# A nanobody against an Anaerofustis thioredoxin family protein

The target was a thioredoxin family protein from Anaerofustis, and the sequence used may be just one domain of it.

Target sequence: MKEDLNIIILTTNWCPHCRKMERVLDNLGVKYKNYDIYKNSEITNKYPLLKLPTTYFLKGEEVVFLIKGTKEEKEVKSLIDKYFV

The binder was a 122-residue nanobody (VHH).

Starting design: QVQLVESGGGSAQPGGSLRLSCAVSGSTSSITVAGWFRQAPGKQRELVARIYAADDSTNYADSVKGRFTISRDNGWNTVYLQSNSLKPEDSAVYYCNVITEDEDEGLDWVYWGQGTQVTVSS

Computed backbone of the complex, before any changes:
Amino acid sequence: MKEDLNIIILTTNWCPHCRKMERVLDNLGVKYKNYDIYKNSEITNKYPLLKLPTTYFLKGEEVVFLIKGTKEEKEVKSLIDKYFV
Amino acid sequence: QVQLVESGGGSAQPGGSLRLSCAVSGSTSSITVAGWFRQAPGKQRELVARIYAADDSTNYADSVKGRFTISRDNGWNTVYLQSNSLKPEDSAVYYCNVITEDEDEGLDWVYWGQGTQVTVSS
């Protein structure tokens, strides 16, 4: 059972790397919340946009790490397994 | 690895000032962002101020603009929050955080301090 994992990805509509990272998360079967930064600009106060996309990995409400841009599915799975399982 | 210790909290009267310090131990050369957040009882942790290492640009919550100033020393060994014109609504536990780049892992770490209490009398 995964510990209290929450994932937030910050995206825009015209962002190919955002779509790639969403596919990585979809393929891993993890739940995540997608925030389009133009539709939800206040989200970047709490979770700064450092690159498109920026993906935050949380234990409950506490951010543990983030990934800027894209990362391969195996690498993301390894990080989740290491820090959240 | 980085550890953070906040200090400078305490009690203040409305209109008073406190200067919060966040001592950063460990390697600071990879810090990309530092910030101050606060959490009042029964509320979610919220941004107060943020400073970016690349250009020293800053971002502030609307509720503190013009009253609070985030700054840092040259080596990023201390991050400060100068909190002026304090209001009872500013009462909260204040947390500093830093974001560090880990090029080997291809991710950025987020480190949090344990917090320092600020109490402004009503």

The target site centred on a strand running from E62 to K68, flanked by N45, K46, P48 and L50 in one region and by K71, L79 and Y83 in another. The binder's CDR3 lay along that strand, while its CDR2 and framework met the region around target N45. Numbering is sequential along each chain and follows no antibody scheme.

All structures and binding outcomes here were computed, and none was measured. Each round modified the best design so far, the incumbent, and was compared with it.

## The edges of the interface

The first round made T28I in CDR1, where threonine had no steady contact with the target. The variant's predicted association was disfavored relative to the incumbent. Isoleucine made no steady contact either, so the interface did not explain the loss.

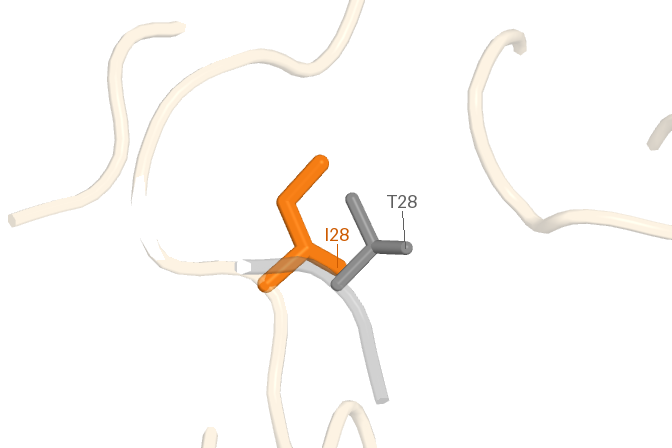
T28I, with no target residue near enough to draw; close-ups show old side chains in gray, new ones in orange and target residues in blue. Here and below, any dashes link polar atoms that lie close in one sampled model; the text goes by what most predictions agree on, which may be fewer bonds.

D104Y replaced a CDR3 aspartate that also lacked a lasting target contact. The change was predicted to be neutral for binding. Tyrosine found no partner, and the starting design remained the incumbent.

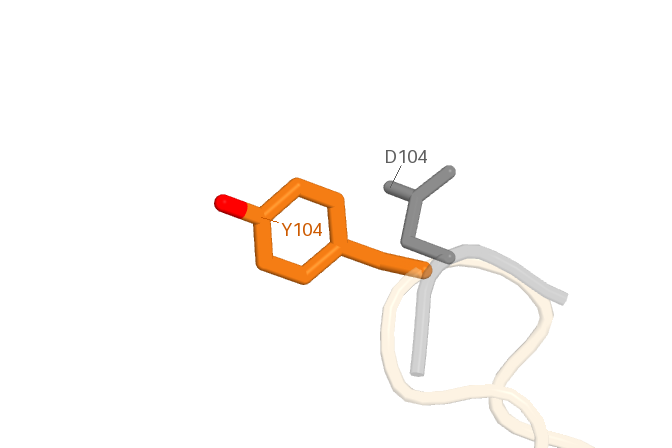
D104Y, with no target residue within drawing range.

## CDR3 along the target strand

W109Y altered a tryptophan that rested against target V64, F65 and Y83. The modelled interface bound far worse, and no reliable pose emerged. Tyrosine is aromatic too, but its smaller ring probably could not cover this hydrophobic patch as the indole did.

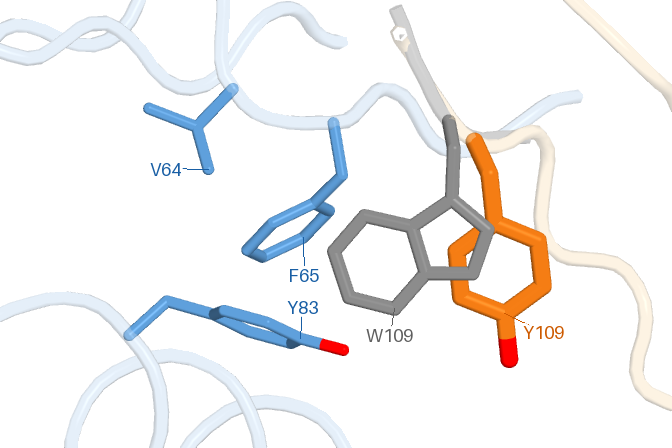
W109Y beside target V64, F65 and Y83.

The next round combined I99Y, D108R and V110E. Binder I99 had touched target L50 and L66. D108 had lain against target L66 and K68, pairing backbones with the former and forming a salt bridge with the latter. V110 had contacted target V63 and paired backbones with V64. Predicted affinity fell sharply, and the complex could not be placed with confidence. An arginine facing a lysine and a glutamate on a hydrophobic surface were both plausible causes, but neither was isolated.

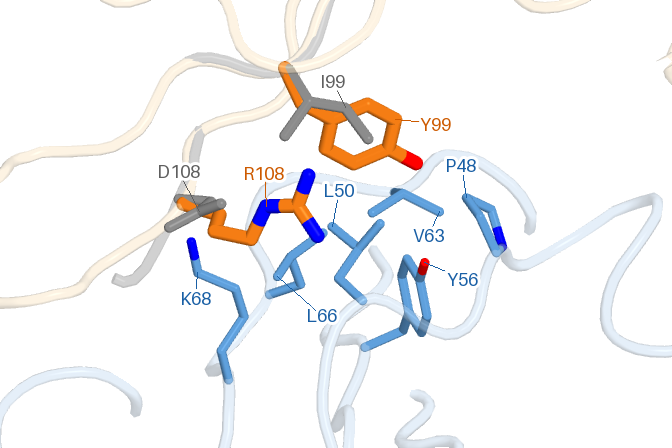
D108R and I99Y laid onto the earlier pose, with target P48, L50, Y56, V63, L66 and K68.

Y52N, W109D and V110F came together. Y52, in CDR2, had only grazed target P48 and L50, while W109 and V110 sat on the target strand as before. Computed association was strongly disfavored, again without a dependable pose. Trading the indole for a small acid may have been enough, although the other changes could have contributed.

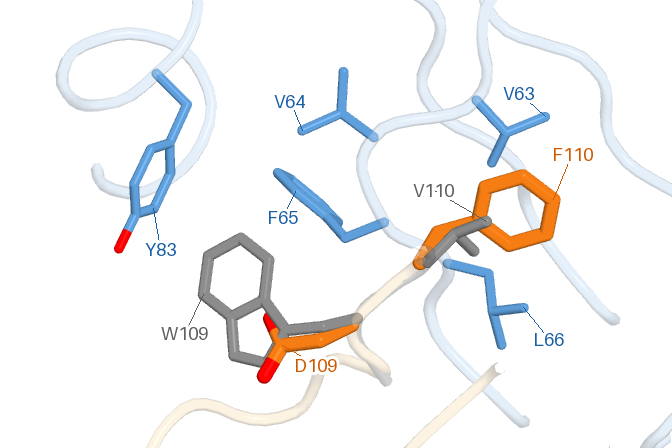
V110F and W109D superposed on the earlier pose, with target V63, V64, F65, L66 and Y83.

L107I reshaped a side chain that leaned on target F65 and L79. Its predicted effect on binding was neutral, so it was not kept. Isoleucine reached the same two residues, suggesting that this spot tolerated different aliphatic branching.

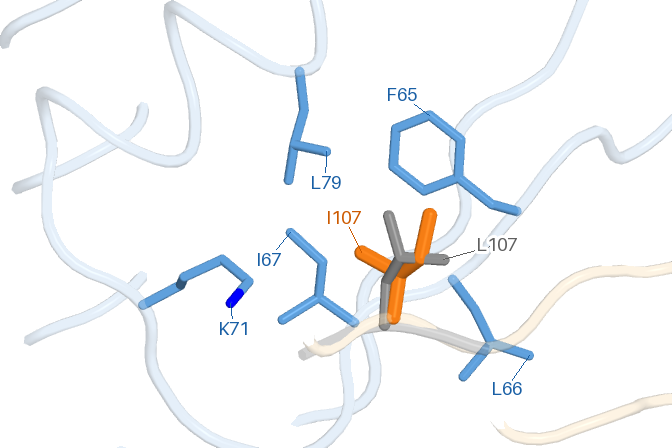
L107I among target F65, L66, I67, K71 and L79.

E101S removed a glutamate that formed a salt bridge with target K68. The variant was modelled to bind worse. Serine held no steady contact, and a new hydrogen bond from binder E105 to target Y83 apparently did not make up for the missing charge pair.

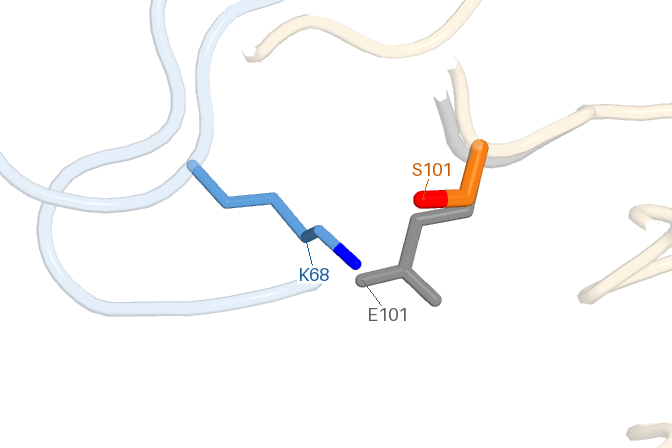
E101S next to target K68.

## CDR1, CDR2 and the flanks of the strand

V33F, R50D and L107V were tried together. Binder V33 had brushed target L50, and L107 had rested on target F65 and L79. Binder R50 had lain against target P48 and hydrogen-bonded to the backbone of T44 and N45. Predicted affinity was far lower, with no trustworthy pose. Aspartate cannot donate hydrogen bonds as arginine does, which made R50D a suspect, but this round could not apportion blame.

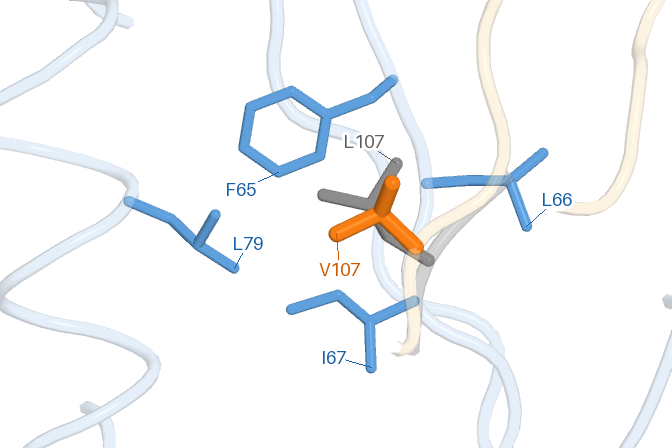
L107V laid onto the earlier pose, with target F65, L66, I67 and L79.

Another round combined V33A, A54G and L107V. V33 had its faint contact with target L50, A54 in CDR2 had no steady partner, and L107 had target F65 and L79. Predicted association was strongly favored, and this variant became the incumbent with all three changes.

Neither A33 nor G54 touched the target steadily, and V107 kept the leucine's partners. Binder I99 lost its contacts with target L50 and L66, while framework R45 gained backbone hydrogen bonds with target K46 and E61 and settled against E62. Smaller side chains may have let the binder reseat itself, though no single change could be credited.

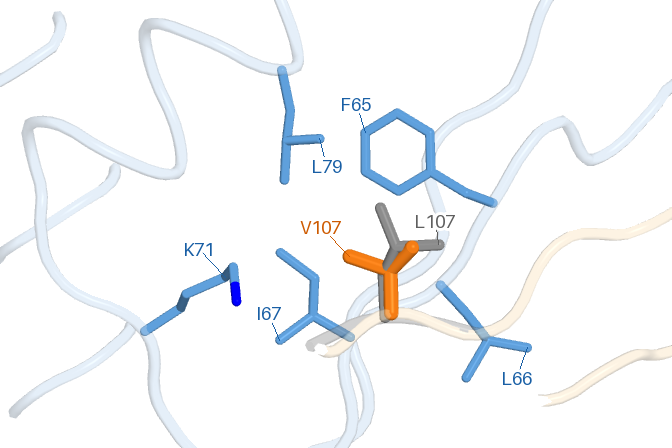
L107V with target F65, L66, I67, K71 and L79.

R50S shortened the binder arginine, which now hydrogen-bonded to the backbone of target N45 and K46 and still lay on P48. The change was predicted to be highly detrimental. The binder adopted a different pose, with serine against target Y38. The arginine's long reach to the target backbone had probably helped fix the orientation.

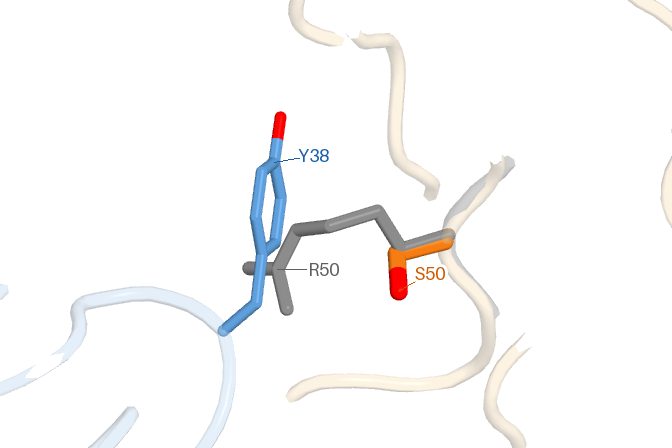
R50S with target Y38, the old binder laid onto the new pose.

E103Y, V107F and W109Y followed. Binder E103 had no steady contact, V107 touched target F65 and L79, and W109 touched target F65 and Y83. The computed interface bound far worse and had no convincing pose. W109Y alone had done similar damage to the starting design, so the other two changes could not be judged.

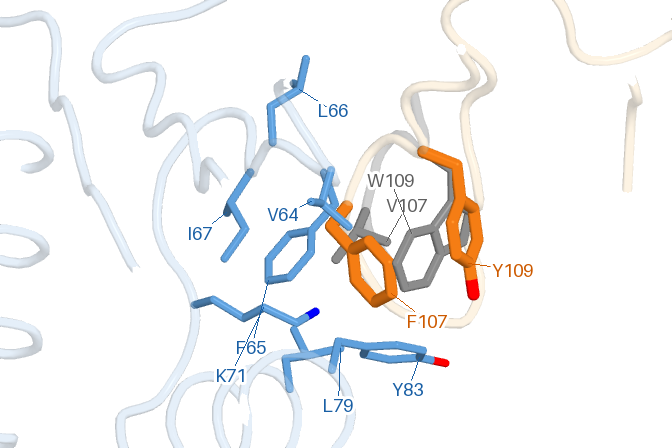
V107F and W109Y superposed on the earlier pose, with target V64, F65, L66, I67, K71, L79 and Y83.

## The rim of the interface

D104Y was tried on the current incumbent, where the aspartate still had no steady partner. Predicted affinity came out higher, and the variant became the new incumbent. Tyrosine made no lasting contact, and binder V107 lost its packing against target F65 and L79, so the contacts did not account for the gain. Since the same change had been neutral earlier, its effect seemed to depend on the surrounding sequence.

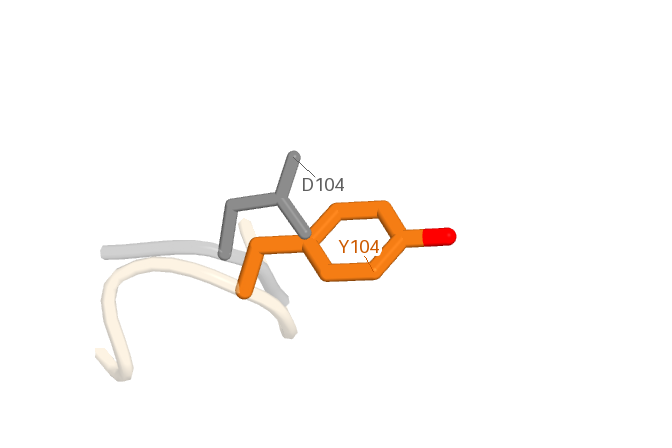
D104Y, with no target residue close enough to show.

N59S changed a CDR2 asparagine that hydrogen-bonded to target N45. Modelled association was on par with the incumbent, which stayed. Serine made no steady contact, and binder L47 also came away from target N45, suggesting that both contacts were dispensable.

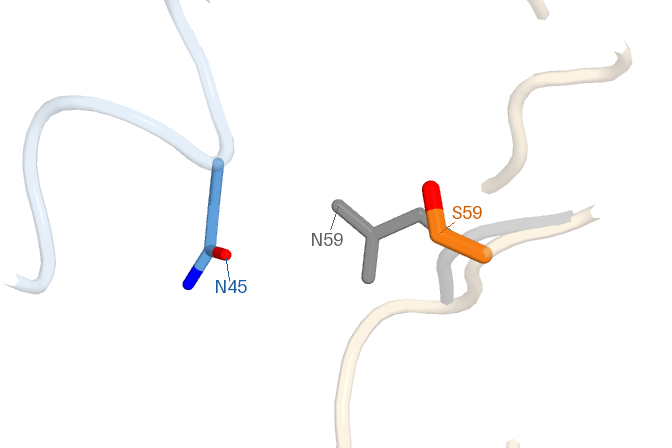
N59S beside target N45.

## The target strand and the backbone near P48

V110F, now on its own, enlarged the valine that touched target V63 and paired backbones with V64. It was predicted to be very detrimental to binding. Phenylalanine kept both interactions and also reached target Y56 and L66. Binder Q44 gained contact with target E61 and V107 regained F65 and L79, while R45 lost its packing on E61. The added contacts brought no benefit, perhaps because the ring disturbed the fit along the strand.

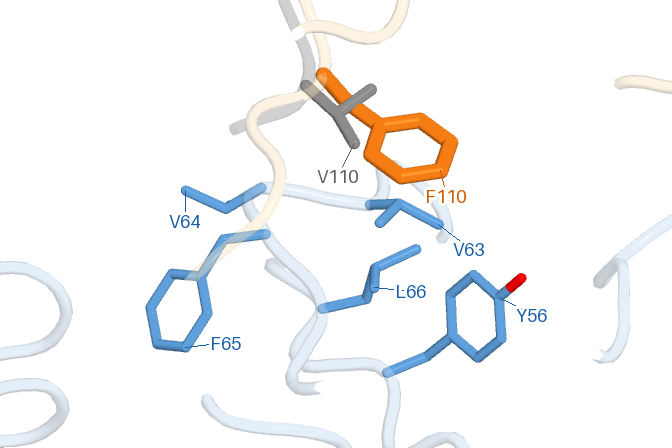
V110F among target Y56, V63, V64, F65 and L66.

R50G, G106A and V107I were combined. Binder R50 had held the backbone of target N45 and K46 and lain on P48. G106 had skimmed target K71, and V107 had only light contact with target F65, L66, I67, K71 and L79. The variant was modelled to bind far worse. Its pose shifted, leaving G50 grazing target Y38, A106 grazing H17, G69 and T70, and I107 against K51. The resemblance to R50S pointed to the missing arginine, without clearing the other changes.

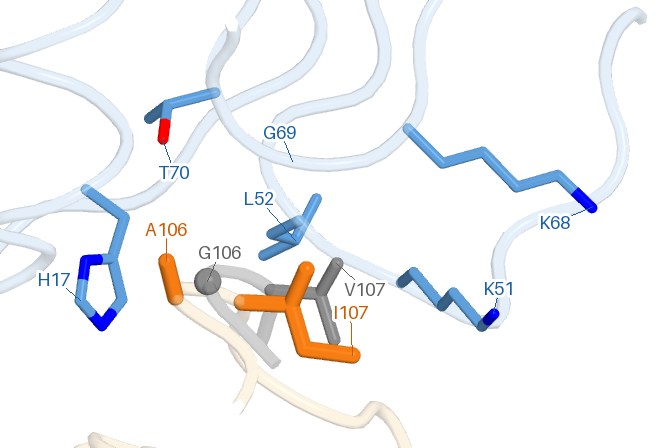
V107I and G106A with target H17, K51, L52, K68, G69 and T70, the old binder laid onto the new pose.

R50D by itself replaced the same arginine, with its contacts to target N45, K46 and P48. Computed affinity was far lower, and no reliable pose was found. Because neutral serine had also fared badly, the lost reach and hydrogen-bond donors seemed a better explanation than charge reversal alone.

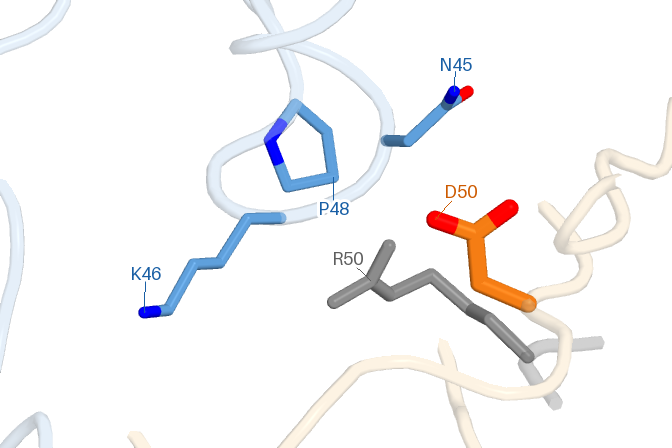
R50D near target N45, K46 and P48.

V110L added one carbon to the valine that sat on target V63 and paired with V64. Predicted association was strongly disfavored. Leucine scarcely reached V63, the backbone pairing disappeared, and binder R45 lost its hydrogen bonds to target K46 and E61 and its packing on E61. New contacts from binder I99 to target L50, and from E105 to target K82 and Y83, did not compensate. Taken with V110F, this suggested that the position needed valine's compact, strand-favoring shape.

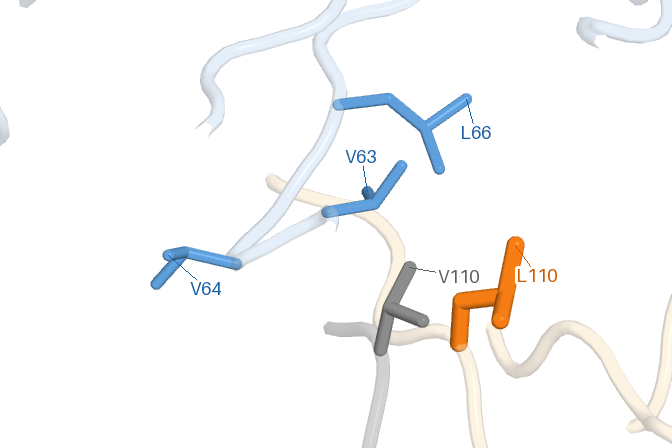
V110L with target V63, V64 and L66.

## What the target wants

The best design overall carried V33A, A54G, D104Y and L107V. It was predicted to bind far better than the starting design, with a confidently modelled interface.

Final design: QVQLVESGGGSAQPGGSLRLSCAVSGSTSSITAAGWFRQAPGKQRELVARIYAGDDSTNYADSVKGRFTISRDNGWNTVYLQSNSLKPEDSAVYYCNVITEDEYEGVDWVYWGQGTQVTVSS

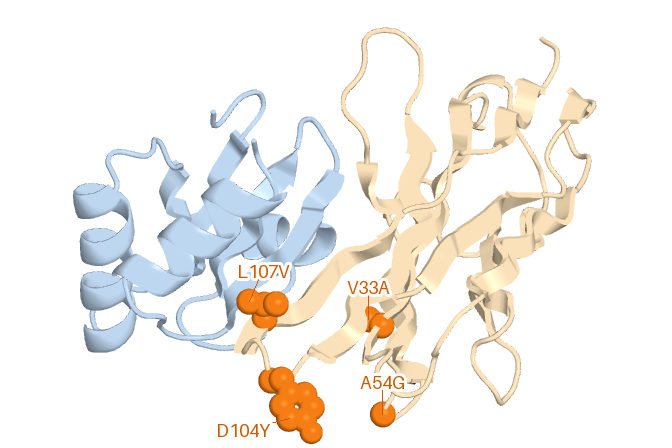
The whole final complex, with the target in pale blue, the binder in pale orange and side chains that differ from the start as orange spheres.

The predictions favored a CDR3 paired with the target strand, through the backbone of binder D108 to target L66 and of V110 to target V64. They favored a compact valine at 110, tryptophan at 109 against target F65 and Y83, and acidic side chains facing target K68. Of those acids, E101 was tested alone, whereas D108 was changed only in combination.

Away from CDR3, they favored arginine at binder position 50, reaching the backbone of target N45 and K46. Framework R45 and W112 also contacted the strand's start, with R45 forming a salt bridge to target E62, though neither was varied.

Binder position 107 accepted leucine, isoleucine or valine, and N59 could give way to serine. Small residues at 33, 54 and 107 were favored as a set, and tyrosine at 104 helped once they were present. The changes to avoid, on these predictions, were shortening R50, shrinking W109, enlarging V110, removing the charge of E101 and, for reasons the contacts left open, placing isoleucine at 28.